The target is a DUF148 domain-containing protein from the nematode family Strongyloididae, or possibly one domain of it. Its site is a mostly helical surface, where methionine, leucine and phenylalanine side chains lie among charged residues and neighboring loops.

Target sequence: MFLIYLISFLYLTYGKPLPFSLTPSMSDDLLQSIINYFPKDATSFVESLTPDEMKIVTQIAGEKPLTDMQEDWSEFLLIVRDQSEQLYRKIIREVRKEDEKFNKLSYKGRQFIKKFQEKQKTVFQPHGISIMPMAARMSALELFLDYLDLSELEKENVDAIVDVFRKHLPVPL

The starting design is a 67-residue minibinder: MEKIAIENATPEEEALYERLKKAHPEFSAEIILLDGGKNFVVYAVDEKGILYAYYEKHGQLYVLVYD

Backbone model:
Amino acid sequence: MFLIYLISFLYLTYGKPLPFSLTPSMSDDLLQSIINYFPKDATSFVESLTPDEMKIVTQIAGEKPLTDMQEDWSEFLLIVRDQSEQLYRKIIREVRKEDEKFNKLSYKGRQFIKKFQEKQKTVFQPHGISIMPMAARMSALELFLDYLDLSELEKENVDAIVDVFRKHLPVPL
Amino acid sequence: MEKIAIENATPEEEALYERLKKAHPEFSAEIILLDGGKNFVVYAVDEKGILYAYYEKHGQLYVLVYD
Repeated sequence: MFLIYLISFLYLTYGKPLPFSLTPSMSDDLLQSIINYFPKDATSFVESLTPDEMKIVTQIAGEKPLTDMQEDWSEFLLIVRDQSEQLYRKIIREVRKEDEKFNKLSYKGRQFIKKFQEKQKTVFQPHGISIMPMAARMSALELFLDYLDLSELEKENVDAIVDVFRKHLPVPL
Repeated sequence: MEKIAIENATPEEEALYERLKKAHPEFSAEIILLDGGKNFVVYAVDEKGILYAYYEKHGQLYVLVYD
């Protein structure tokens, strides 16, 4: 499951436009935090790539659909290693870092992250938001209500991966 | 998400809806089920068009404001 997140991020970073923000007339702090979220570790990884390494990643991502990479992650890694041992080592280091964060999660924490990732691929895409903004709002609420049900330790471990929900914690009426 | 009519609401859902309507009779409000009914909110709009999602956790009422 973590590898699917990293693969999805690589495709979003290299094969798609930068994350879009909501229009100025749409004020929705929770949803805006979610769609503007960009993992800092992923930013650092992309910034560490040489131009040649960036070409390799974008070429491979352009030749293989995301679903094929989800089913054949080892094939992706072998192709990368064949073209650049250094890039392969950079990718493995990032995968290891994300595995460590994911391994700290409880079962509920892992279910939360999986649900977040599934909604990122679908409802939180710019096209989906433009067509069905209410569905996007309700999906953000679903995640937020799940986040509220996490223990404090579970929240801390989720925050290490996705740090957008804590600032919206409610104040009682 | 699923909008439900008050006559189809559980006692818990109806109680939150009625509490809101008593406090703010001018608000337009609906009960919305989330996650196939795992959670629910009362989604309301005030006279200025500001949107609210009211929910209850551990006996306390909370609100998320959309402005």

The binder faces the site with four strands and their loops, meeting the target's hydrophobic Met134, Met138, Leu141, Phe144 and Leu145 and its charged Arg137, Glu142, Asp146 and Asp149. However reasonable they seem, all structures and outcomes here are computed, not measured.

## Trial 1: M1P and L20I

With M1P and L20I, the design ranks higher than the start, and both substitutions carry forward. At the binder's N-terminus, Met1 touches the target's Met134 and Met138, whereas the compact proline touches only Met138. Binder Ile32 also loses Met138, and helical position 20 has no lasting target contact either way. These contacts do not explain the gain.

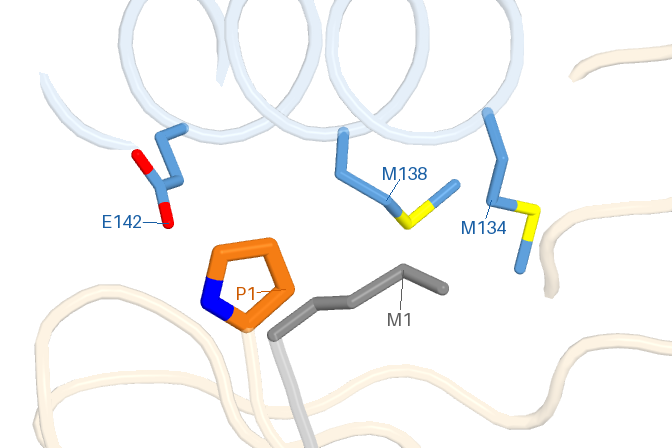
M1P beside target Met134 and Met138, with the old side chain gray, the new one orange and target residues blue. Throughout, dashed lines are the polar contacts of just the one model drawn; the text counts only contacts that most of the models share.

## Trial 2: Y55L

Y55L is predicted to strengthen binding and is kept. On the binder's third strand, tyrosine lies against the target's Phe144, Leu145 and Leu148, and leucine retains the first two. Elsewhere, binder Ile32 regains target Met138, binder His58 hydrogen-bonds to target Asp149, and binder Tyr62 reaches target Leu148. A smaller but still substantial hydrophobic side chain may let its neighbors settle closer.

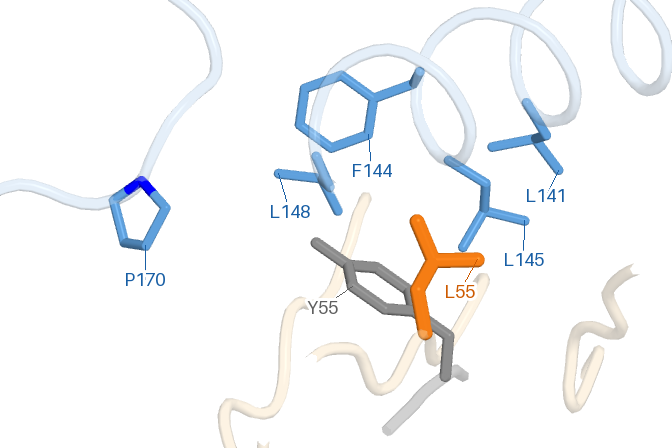
Y55L among target Phe144, Leu145 and Leu148.

## Trial 3: L34K and N39Y

Together, L34K and N39Y rank far lower than the best design so far. Beforehand, binder Leu34 on the first strand rests against target Met138, Leu141 and Glu142, while binder Asn39 on the second meets target Leu145. The variant cannot be placed reliably. A charge in leucine's largely nonpolar setting may be costly, though the bulky tyrosine could contribute.

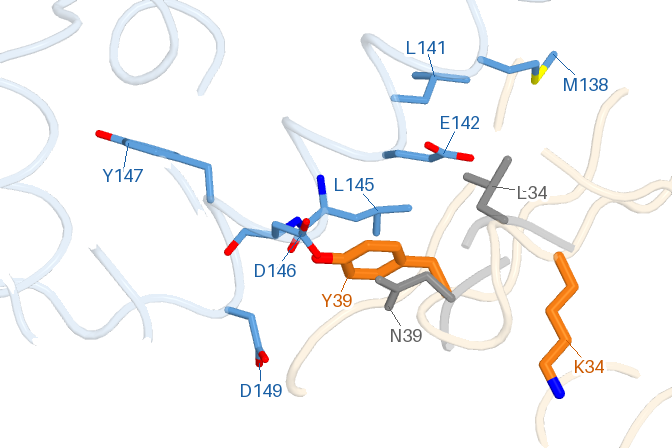
L34K and N39Y overlaid on the earlier pose, near target Met138, Leu141, Glu142 and Leu145.

## Trial 4: V41Q and Y66H

V41Q with Y66H is expected to hurt badly. The binder's second-strand Val41 only grazes target Leu141, and its fourth-strand Tyr66 lies against target Asp28 and Arg137. The new arrangement is uncertain, but added polarity near leucine and a smaller ring at position 66 are both possible causes.

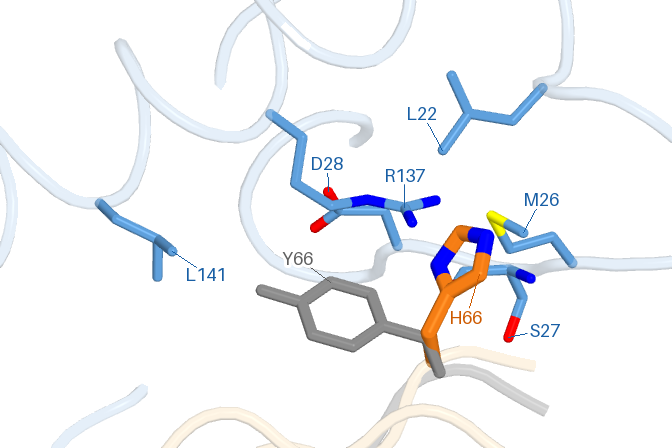
Y66H superimposed on the earlier pose, near target Asp28 and Arg137.

## Trial 5: E14R and L51E

The variant carrying E14R and L51E ranks higher and becomes the best design so far. On the binder's third strand, Leu51 merely brushes target Met26 and Arg137, whereas glutamate forms a salt bridge with that arginine. Helical position 14 makes no persistent target contact before or after. The new charge pair is the likelier explanation, although neither substitution is tested alone.

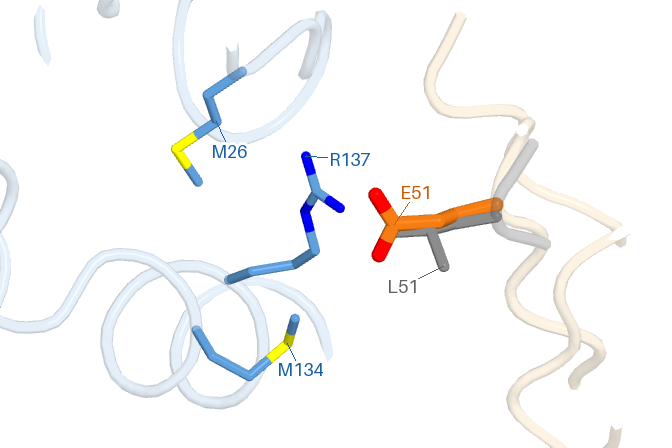
L51E with target Met26, Met134 and Arg137.

## Trial 6: Y43L

Y43L is predicted to weaken binding. From the binder's second strand, Tyr43 spans target Met134, Arg137 and Met138 and hydrogen-bonds to the arginine. Leucine keeps only Met138, while binder Ile32 and Leu64 lose target Met138 and Phe144, respectively. Hydrophobicity alone seems insufficient here, since leucine lacks tyrosine's reach and hydroxyl group.

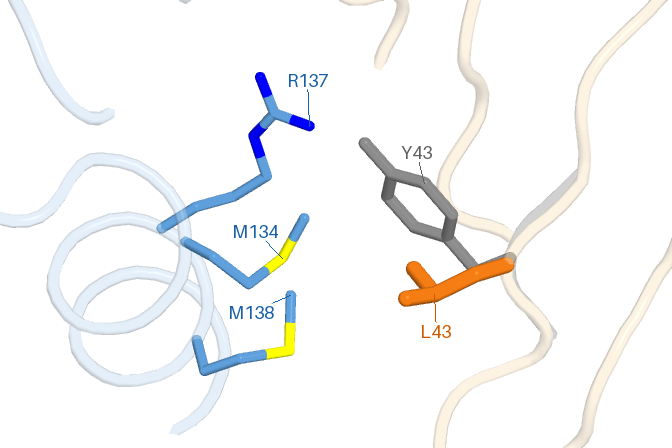
Y43L facing target Met134, Arg137 and Met138.

## Trial 7: F40R and Y66E

Combining F40R and Y66E sends the design far lower in the ranking. The binder's second-strand Phe40 has only a glancing contact with target Leu145, while its Tyr66 sits against target Asp28 and Arg137. No dependable placement emerges for the variant. Glutamate might suit the arginine, but it removes the ring and could repel the aspartate; F40R may also matter.

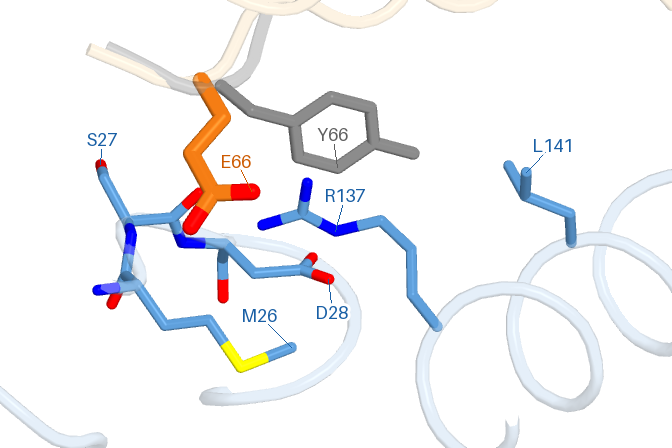
Y66E laid over the earlier pose, beside target Asp28 and Arg137.

## Trial 8: L34Y and L64V

L34Y and L64V are predicted to weaken binding greatly. Binder Leu64, on the fourth strand, nestles among target Leu30, Leu141 and Phe144, and binder Leu34 also touches Leu141. The variant's position is unresolved. Tyrosine may be too large for one space, or valine too short for the other.

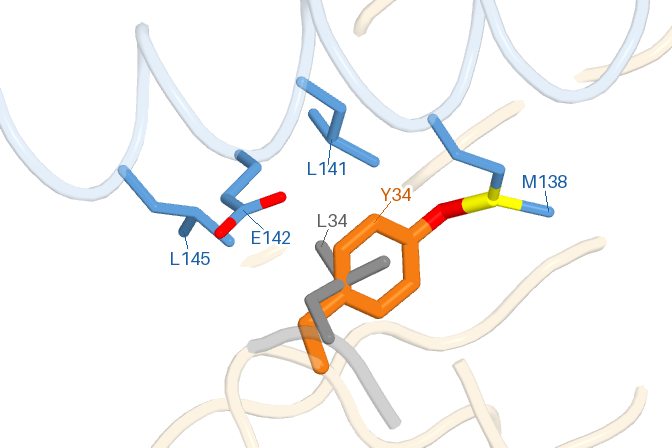
L34Y near target Met138, Leu141, Glu142 and Leu145.

## Trial 9: P1M and A53I

The pair P1M and A53I ranks lower. Restoring the binder's methionine recovers target Met134, and third-strand position 53 touches target Leu141 as either alanine or isoleucine. However, binder Leu34 loses Leu141, and binder Tyr43 loses both its contact and its hydrogen bond with target Arg137. The larger isoleucine may wedge these neighbors away, though its effect is not isolated.

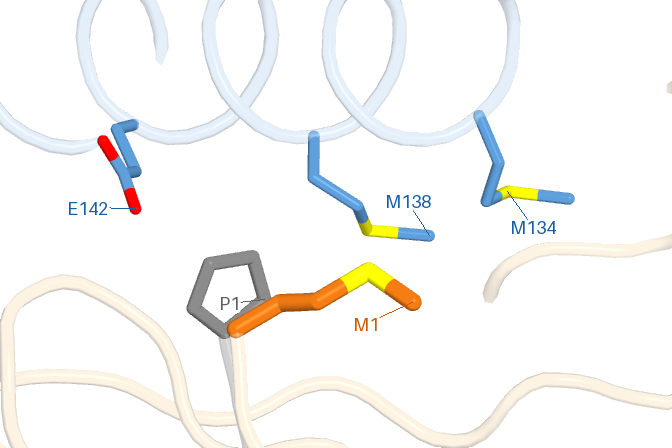
P1M alongside target Met134, Met138 and Glu142.

## Trial 10: L34K and L64I

L34K, now paired with L64I, is expected to hurt severely. Both original binder leucines contact the hydrophobic patch around target Leu141, and the new contacts cannot be modelled with confidence. The parallel with trial 3 casts suspicion on lysine, although isoleucine's different branching could also fit poorly.

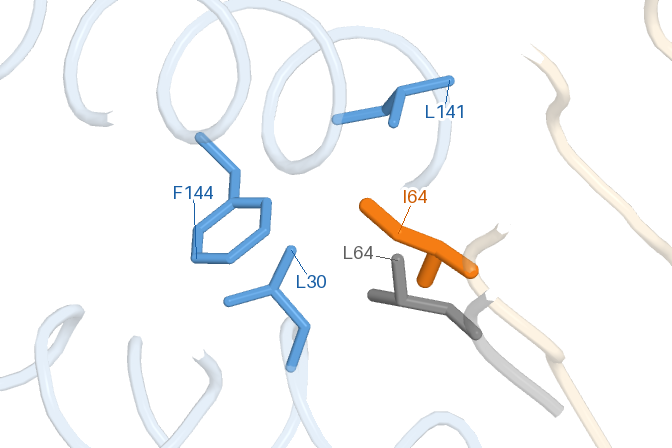
L64I among target Leu30, Leu141 and Phe144.

## Trial 11: F40W and Y66R

With F40W and Y66R, binding is predicted to weaken. Tryptophan, like phenylalanine, only skims target Leu145. Binder Arg66 trades tyrosine's contact with target Asp28 for a salt bridge to Asp29, but lies close to the target's positive Arg137. Binder Val41 gains target Leu141, while binder Tyr43 no longer rests against Arg137. Repulsion between the arginines may outweigh the new bridge.

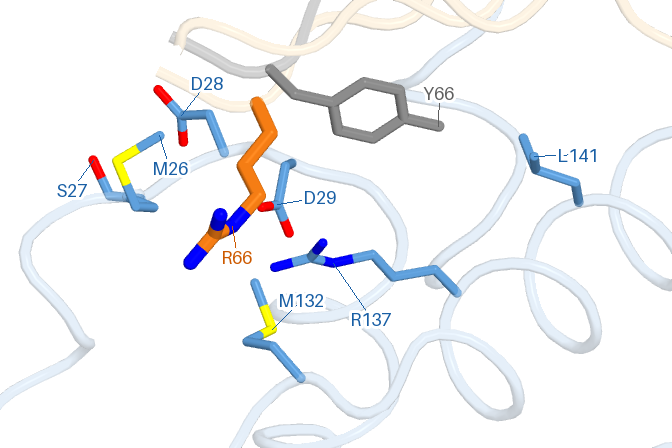
Y66R with target Asp28, Asp29 and Arg137.

## Trial 12: Y43I and K57F

Y43I plus K57F ranks far lower. Of tyrosine's target partners, isoleucine retains only Met138. On the binder's third strand, Phe57 still touches target Leu148 and Asp149, but gives up lysine's contact with Leu145 and its salt bridge to Asp149. Binder Lys38 and His58 also lose their bonds to target Asp146 and Asp149, respectively. These polar losses probably compound the removal of tyrosine.

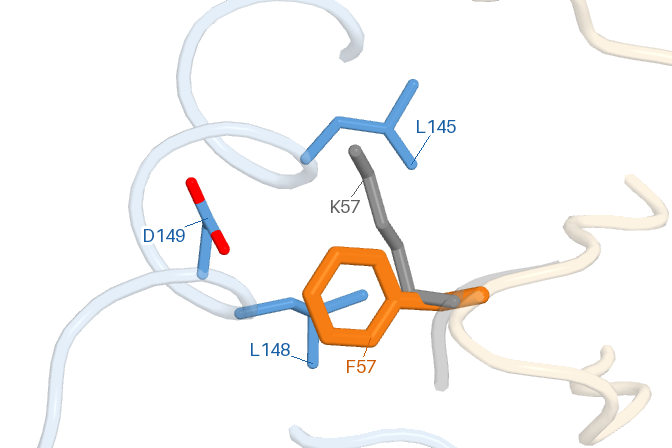
K57F beside target Leu145, Leu148 and Asp149.

## Trial 13: L55G and D67T

Introducing L55G and D67T is predicted to weaken binding sharply. Glycine loses leucine's close fit against target Phe144 and Leu145, and threonine at the binder's C-terminus loses a faint contact with target Ser27. The binder shifts, and its Pro1, Leu34 and Asp35 lose interactions while its Asn39 and Val41 gain others. Although leucine improves on tyrosine at position 55, removing the side chain likely leaves a cavity.

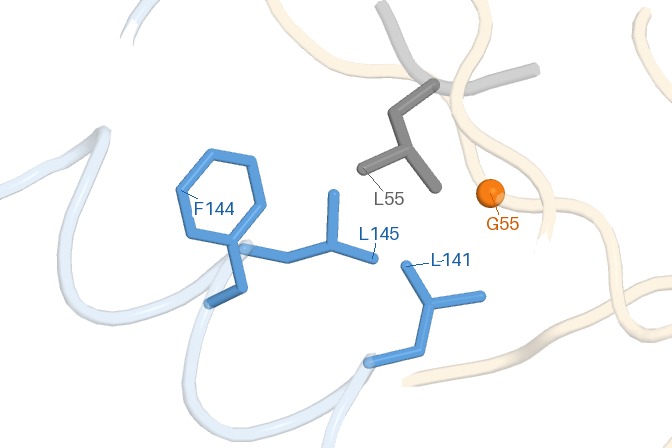
L55G facing target Leu141, Phe144 and Leu145.

## Trial 14: Y43L and D67E

Y43L with D67E ranks lower. Binder Leu43 again keeps only target Met138, with the same losses elsewhere as in trial 6. The longer binder Glu67 makes fuller contact with target Ser27, and binder Tyr62 gains target Phe144, but these additions apparently cannot make up for tyrosine.

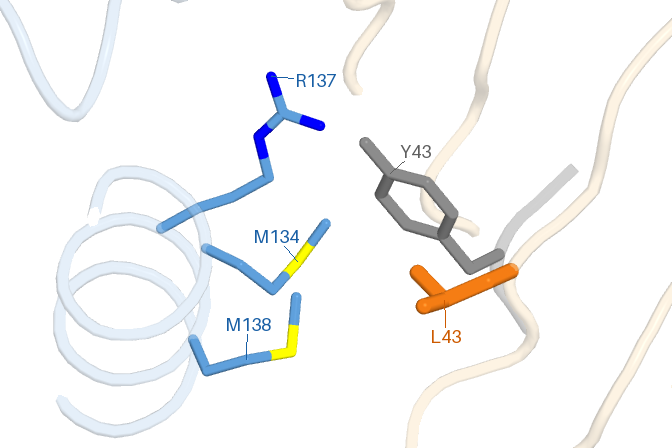
Y43L next to target Met134, Arg137 and Met138.

## Trial 15: Y43Q and Y66N

Y43Q and Y66N are expected to hurt greatly. Binder Gln43 loses target Arg137 and only grazes Met134 and Met138, while binder Asn66 scarcely reaches target Ser27, Asp28 and Arg137. Binder Lys57 also loses target Leu145. Amides can form hydrogen bonds, but seem unable to replace the broad surfaces of the rings.

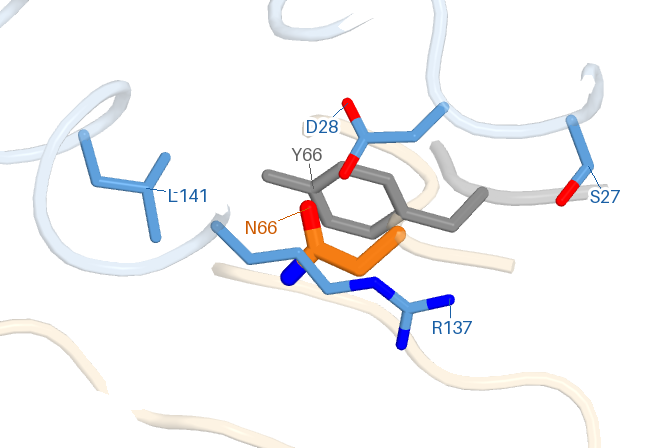
Y66N near target Ser27, Asp28 and Arg137.

## Trial 16: D35I and E51M

The design with D35I and E51M ranks far lower. In a binder loop, Asp35 forms a salt bridge with target Lys115 and a backbone hydrogen bond with target Glu142, despite the nearby negative charges of Glu142 and Asp146. Binder Glu51 pairs with target Arg137. The variant's placement is uncertain, but neither nonpolar replacement can form a salt bridge, which plausibly explains the drop.

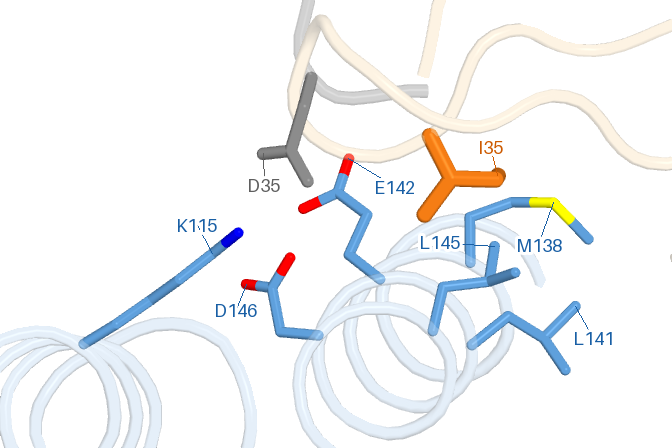
D35I mapped onto the earlier pose, near target Lys115, Glu142 and Asp146.

## Trial 17: L34R and Y66F

L34R and Y66F together are predicted to weaken binding drastically. With no trustworthy model of the complex, it is unclear whether binder position 34 keeps target Met138 and Leu141, or position 66 keeps target Asp28 and Arg137. Phenylalanine preserves the ring, so the charged arginine is the stronger suspect, though the missing hydroxyl could matter.

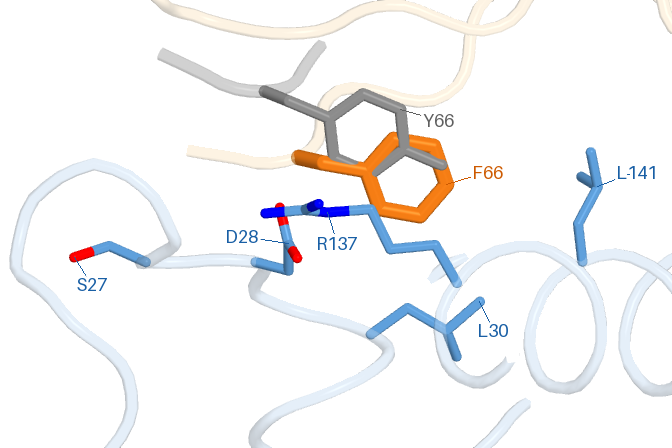
Y66F alongside target Asp28, Leu30 and Arg137.

## What the target wants

The best design overall comes from trial 5. It carries M1P, E14R, L20I, L51E and Y55L, ranks far higher than the start, and has a confidently predicted interface.

Final sequence: PEKIAIENATPEERALYERIKKAHPEFSAEIILLDGGKNFVVYAVDEKGIEYAYLEKHGQLYVLVYD

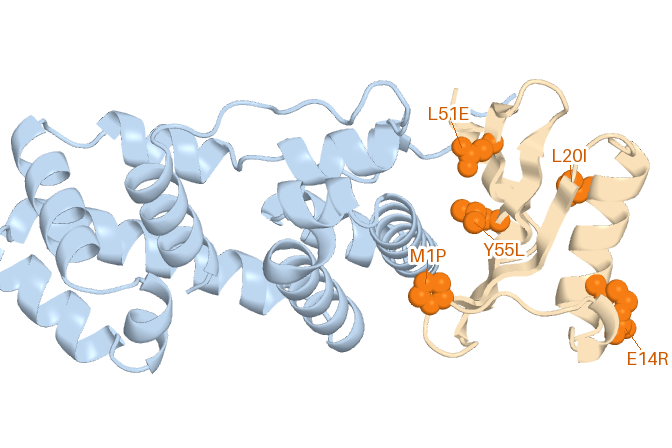
The final complex, with the target pale blue, the binder pale orange and side chains that differ from the start as orange spheres.

The predictions favor a closely fitted hydrophobic center: binder leucines at 34, 55 and 64 and a small Ala53, together covering target Met138, Leu141, Phe144 and Leu145. Around target Arg137, they favor binder tyrosines at 43 and 66 and a glutamate at 51. Toward the edges, they favor complementary charges, with binder Asp35, Lys38 and Lys57 meeting target Lys115, Asp146 and Asp149, respectively.

They argue against charged or bulky residues at binder position 34, glycine at 55, replacing either of those tyrosines, and exchanging salt bridges for nonpolar side chains. Because most substitutions come in pairs, the clearest preferences are those tested alone: leucine over tyrosine at 55, and tyrosine over leucine at 43.